Q: The target is an ESAT-6-like protein from Micromonosporaceae, with the sequence MEHGVLVVNFAALQQASADIQRALNTLESQLGQLERDAAPLVATWSGEAQQAYEQRQARWRNASQDLQAMLRDIKVAVDESAADYLDTEKKNVGLFQ

The starting minibinder is MSESDFEVVKRILRKHIRSLKKSKGLSFANKAILLVMFIDLFGGFMRAEQLEELKEIVEEELKDFPELAEEIKKILEKLIKEKKKEEKKKKQ

A: All structures and effects described here come from computation, not from experiment.

Q: What does K15R/L26P do to the binder?

A: It comes out behind the starting design in the prediction. Binder K15 forms a salt bridge with target D37, and loop residue L26 rests on target I20 and A23. The variant has no reliable pose. Arginine keeps the charge, while proline could distort the loop, but their effects cannot be separated.

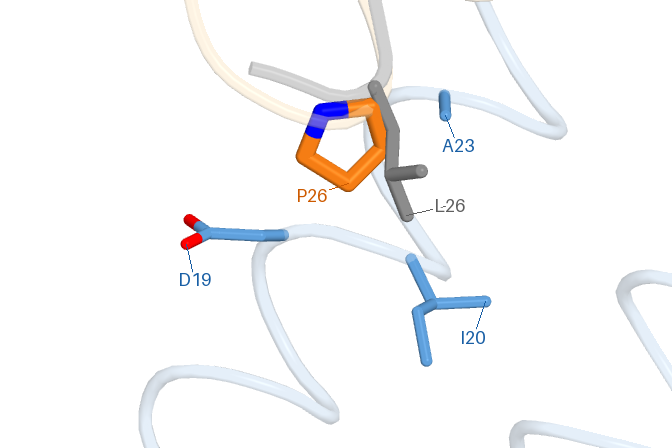
L26P near target I20 and A23, with the old side chain gray, the new one orange and target residues blue. Each close-up shows one of several predicted models, with close polar atoms joined by dashes; the text goes by what most predictions agree on, which may be fewer bonds.

Q: And H16R/L26M/N30V?

A: This is predicted to improve binding and becomes the current lead. In helix 2, V30 trades a hydrogen bond to the backbone of target A23 for packing against target A23, T26 and L27, a largely nonpolar patch that plausibly suits valine. R16 still meets target L34, and M26 keeps target I20, although binder K15 loses its salt bridge. No single mutation can be credited.

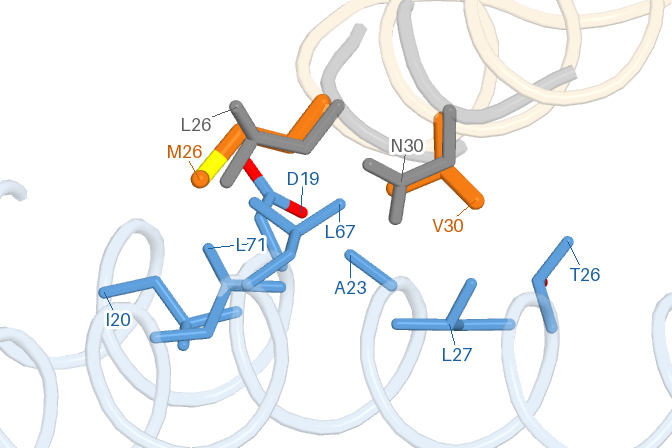
N30V and L26M with target I20, A23, T26 and L27.

Q: What about R16S/M37A on that lead?

A: The modelled interaction gets much weaker, and no dependable pose emerges. In the lead, binder R16 lies against target L34, while M37 reaches target L31, L34 and W60. Shortening both probably leaves this hydrophobic surface uncovered.

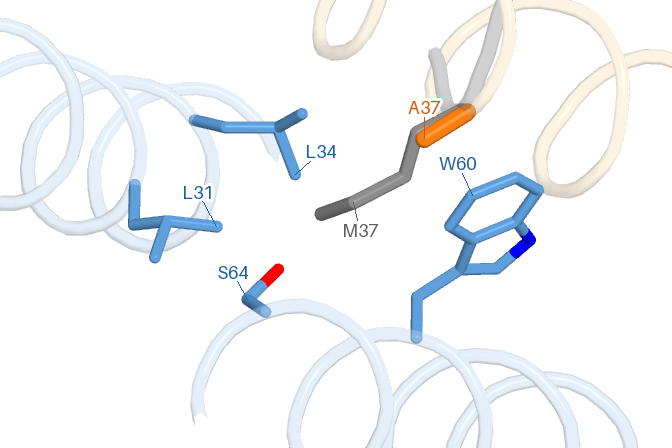
M37A overlaid on the earlier design's pose, with target L31, L34 and W60.

Q: How does D5N/R16L/L41Y fare?

A: It is computed to be highly unfavorable. Binder D5 hydrogen-bonds to target W45, R16 touches target L34, and L41 sits among target Y53, R56 and Q57. Tyrosine may be too bulky there, but the variant's placement is too uncertain to tell.

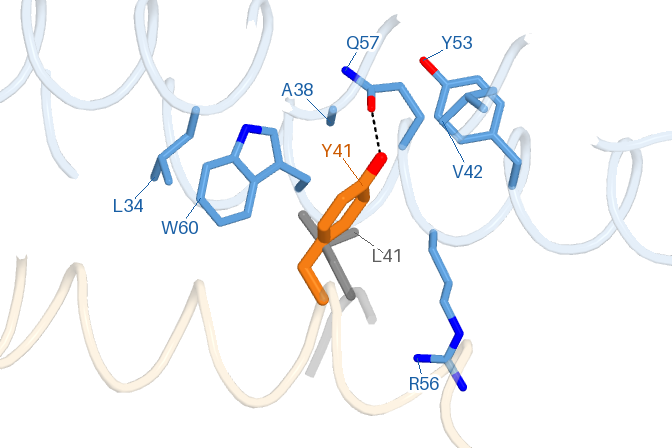
L41Y among target Y53, R56, Q57 and W60.

Q: What happens with M26F?

A: It is predicted to be neutral, so methionine stays. The ring keeps the contact with target I20 and adds target A23, suggesting that this loop position accepts different hydrophobic shapes without rewarding extra contact.

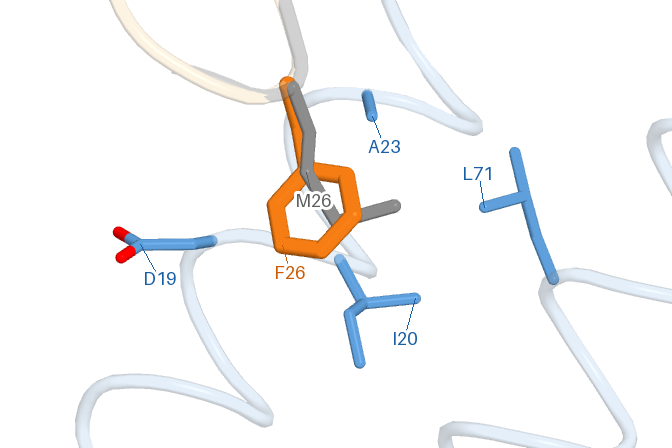
M26F beside target I20 and A23.

Q: And D40M?

A: This falls far behind the lead in the prediction. Binder D40, in helix 2, makes a salt bridge with target R59, a backbone hydrogen bond to target R56 and a side-chain one to target W60. Methionine keeps only the packing on W60. A carboxylate seems to suit these arginines and the indole NH much better.

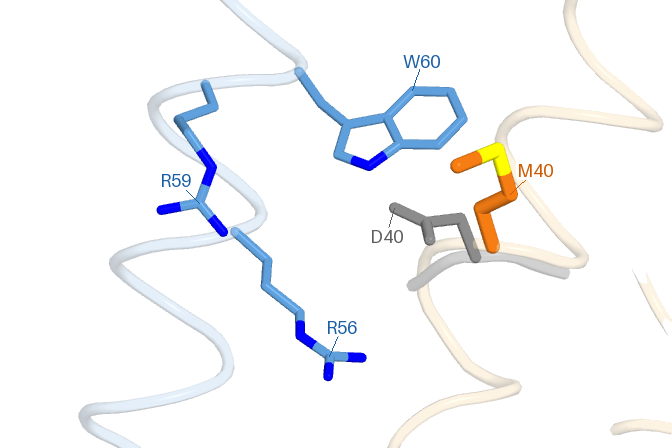
D40M with target R56, R59 and W60.

Q: What does V36L do?

A: The modelled interaction gets stronger, and this variant takes over as the current lead. Valine has no consistent target contact from this spot in helix 2, whereas the longer leucine reaches target W60, a likely source of the gain. Elsewhere, binder K15 regains its salt bridge with target D37 and R16 hydrogen-bonds to target Q33, while a few packing contacts drop away.

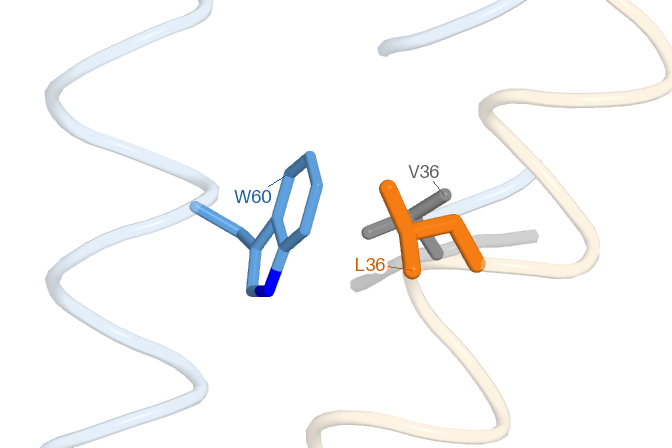
V36L next to target W60.

Q: How about L34Y/L41S?

A: The pair is predicted to be strongly deleterious. In the lead, binder L41 nestles among target L34, Y53, R56, Q57 and W60; serine retains just Y53 and a hydrogen bond to Q57. Binder Y34 lies against target Q30 and L34, giving up the leucine's contact with target L27. The K15 salt bridge also goes. Lost hydrophobic packing is a plausible cause.

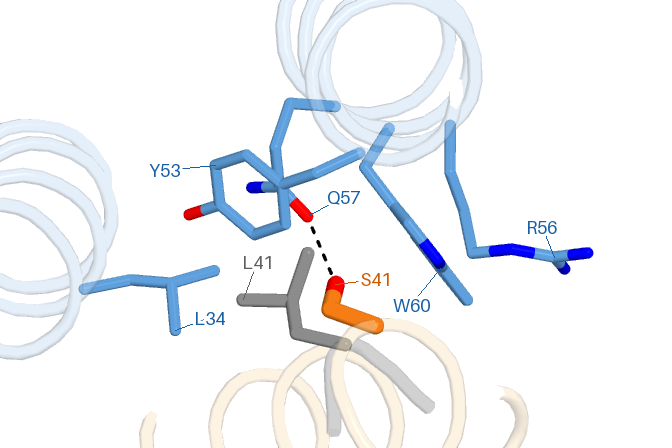
L41S with target L34, Y53, R56, Q57 and W60.

Q: And S19R/F38N/L41F?

A: The prediction puts it well behind, with no trustworthy pose. Binder S19 normally hydrogen-bonds to target Q30, and F38 covers target L34. Asparagine is a poor partner for leucine, and a rigid ring may not fit where binder L41 does, though any of the changes could be responsible.

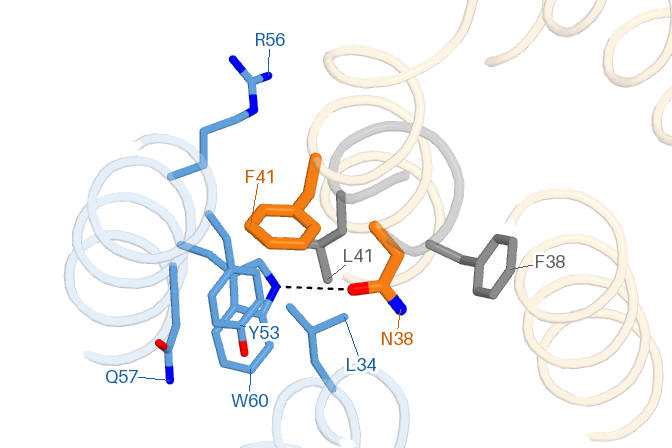
L41F and F38N near target L34, Y53 and W60.

Q: What is the result for L36F/F38K/L41Y?

A: It is predicted to impair binding severely. The lead's L36 touches target W60, and its F38 and L41 both meet target L34. A charge and larger rings could disrupt that nonpolar cluster, but the model cannot place the variant with confidence.

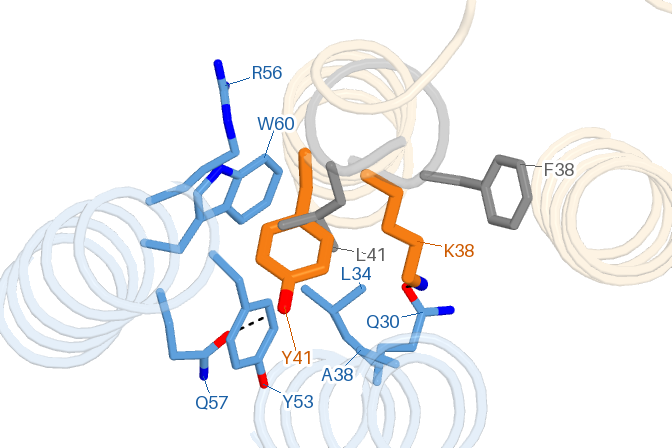
L41Y and F38K near target L34, Y53 and W60.

Q: How does I12T/L34F/L41F compare?

A: It is computed to be very unfavorable, again without a settled pose. Binder I12, in helix 1, leans on target D37, and binder L34 on target L27 and Q30. Every variant with a ring at binder position 41 does badly, which hints at a size limit, although each carries other mutations.

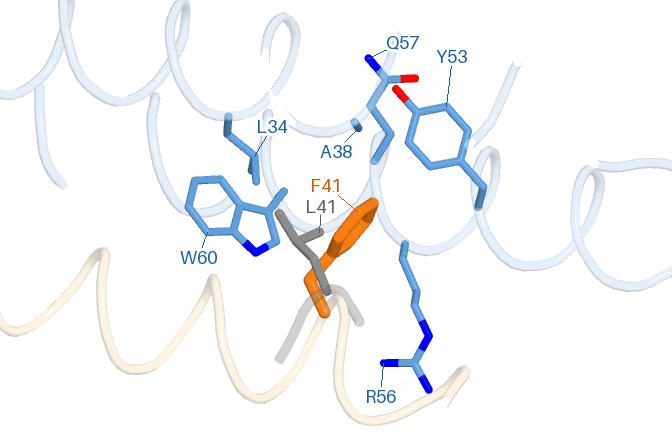
L41F with target L34, Y53, R56 and W60.

Q: What about D5V/I12R/F45I?

A: The modelled interaction weakens sharply, and the pose is unreliable. Valine cannot reproduce binder D5's hydrogen bond to target W45, and arginine replaces the compact I12 beside target D37. Isoleucine probably covers less of target W45, A49, A52 and Y53 than the flat ring of binder F45 does.

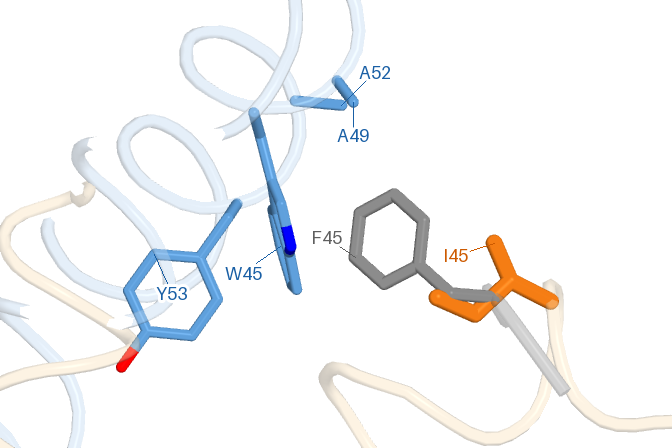
F45I superimposed on the earlier design's pose, with target W45, A49, A52 and Y53.

Q: And R16Q/D40F?

A: This comes out behind in the prediction. In the current lead, binder R16 hydrogen-bonds to target Q30 and Q33 and pairs with target D37; glutamine merely grazes target L34. F40 lies against target R56 and W60 and makes a backbone hydrogen bond to R56, but loses the aspartate's salt bridge to it. Packing apparently does not replace these charge pairs.

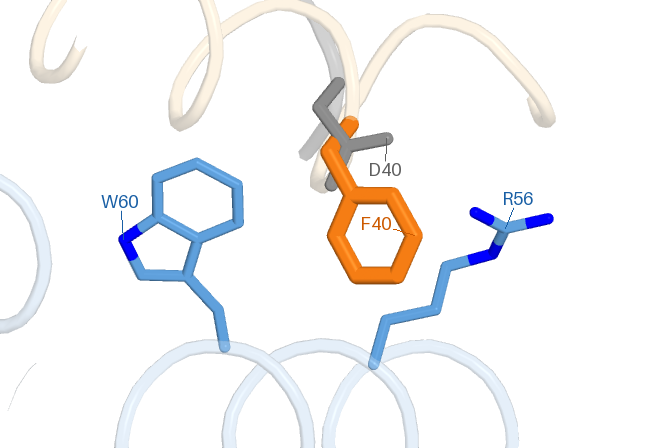
D40F beside target R56 and W60.

Q: What does F38Q/F42L do?

A: It is predicted to be deleterious. Binder Q38 still touches target L34, but L42 only brushes target A38 and Y53, where phenylalanine presses against target W45 and Y53. That aromatic patch may need a ring, although helix 1 also loses polar contacts with target Q33 and D37.

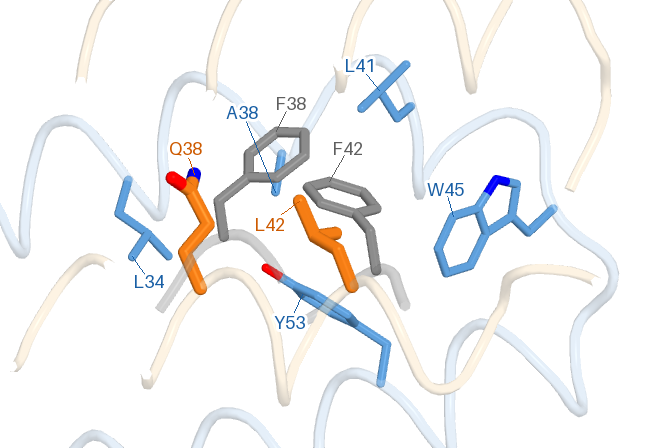
F42L and F38Q with target L34, A38, W45 and Y53.

Q: How does I33F fare?

A: The prediction is essentially unchanged, and the mutation is not kept. Isoleucine in helix 2 hardly reaches target L27 and W60, while phenylalanine contacts both, plus target A63, S64 and L67. Binder L36 loses its contact with target W60, so the gains may be offset.

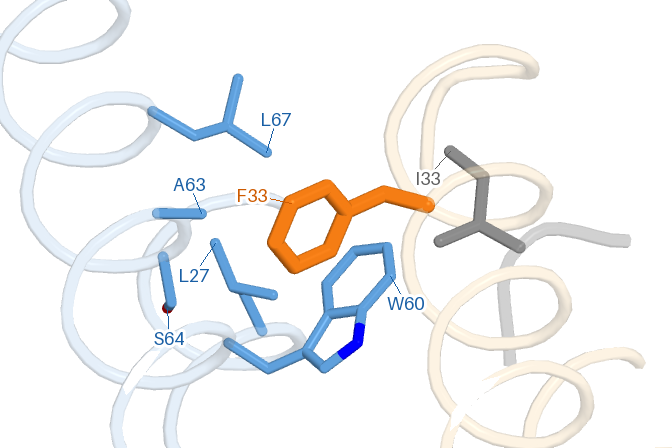
I33F among target L27, W60, A63, S64 and L67.

Q: And D40S?

A: This is predicted to impair binding. Serine keeps the hydrogen bond and packing with target W60 but cannot form the salt bridge with target R56. All the replacements for binder D40 remove its charge and appear in poorer variants, suggesting that the charge itself matters.

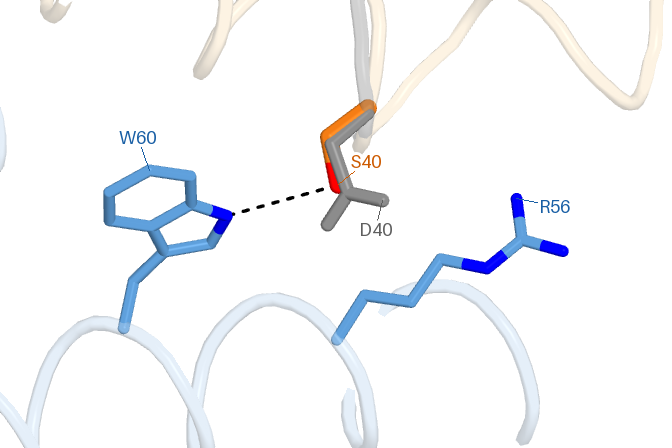
D40S with target R56 and W60.

Q: What happens with S23D/I33T?

A: It is predicted to be beneficial and becomes the current lead. In the loop, serine has no steady partner and D23 only skims target T26. T33 settles against target L27, which isoleucine scarcely touches. These small contact changes do not clearly explain the gain or show which mutation supplies it.

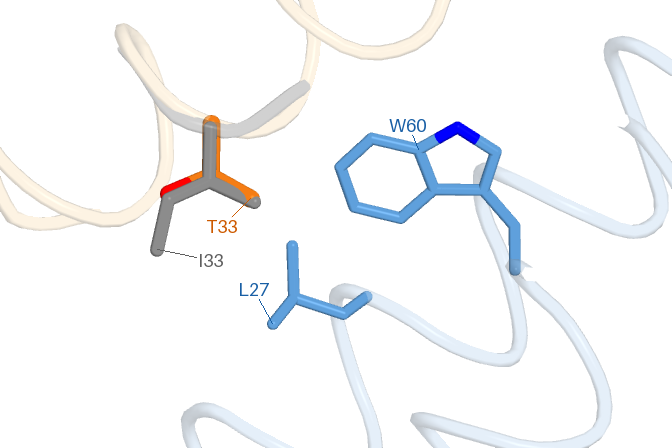
I33T near target L27 and W60.

Q: How about V9A/L34S/E71D?

A: It comes out far behind, with no convincing predicted pose. Binder V9 only lightly touches target L41, and E71 in helix 4 has no regular target contact. Losing binder L34's packing on target L27 and Q30 is the likeliest cause, though effects on the binder's fold are also possible.

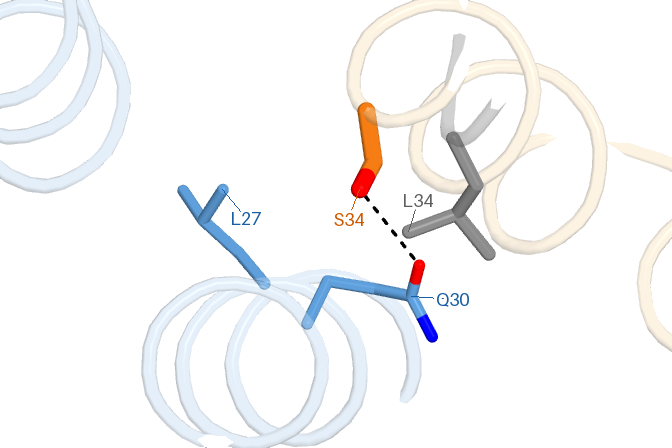
L34S beside target L27 and Q30.

Q: Which design is best overall?

A: The one carrying H16R/S23D/L26M/N30V/I33T/V36L comes out far ahead of the start in the prediction, with a confidently modelled interface. Its sequence is MSESDFEVVKRILRKRIRSLKKDKGMSFAVKATLLLMFIDLFGGFMRAEQLEELKEIVEEELKDFPELAEEIKKILEKLIKEKKKEEKKKKQ

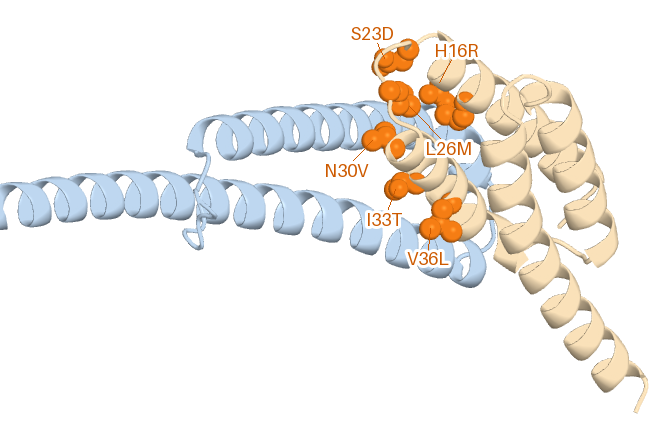
The final complex, with the target pale blue, the binder pale orange and side chains that differ from the start as orange spheres.

Q: What does this target want from a binder?

A: The predictions favor a largely hydrophobic helix 2 laid along the target's helices. Binder V30, T33 and L34 cover target L27; L36 and M37 meet target W60; F38 covers target L34; and L41 fits among target L34, Y53 and W60. Aromatic rings at binder positions 42 and 45 suit target W45 and Y53.

They also favor matched polar groups around that core. The clearest case is aspartate at binder position 40, facing target W60 and the nearby arginines. In helix 1, K15 and R16 pair with target D37, R16 and S19 hydrogen-bond to target Q30, and D5 to target W45.

The predictions argue against removing the charge at binder position 40. They also disfavor shrinking 34, 37, 41, 42 or 45, placing rings at 34 or 41, and making 38 polar, though that evidence comes from combined mutations. Phenylalanine at 26 or 33 adds contacts without any predicted benefit.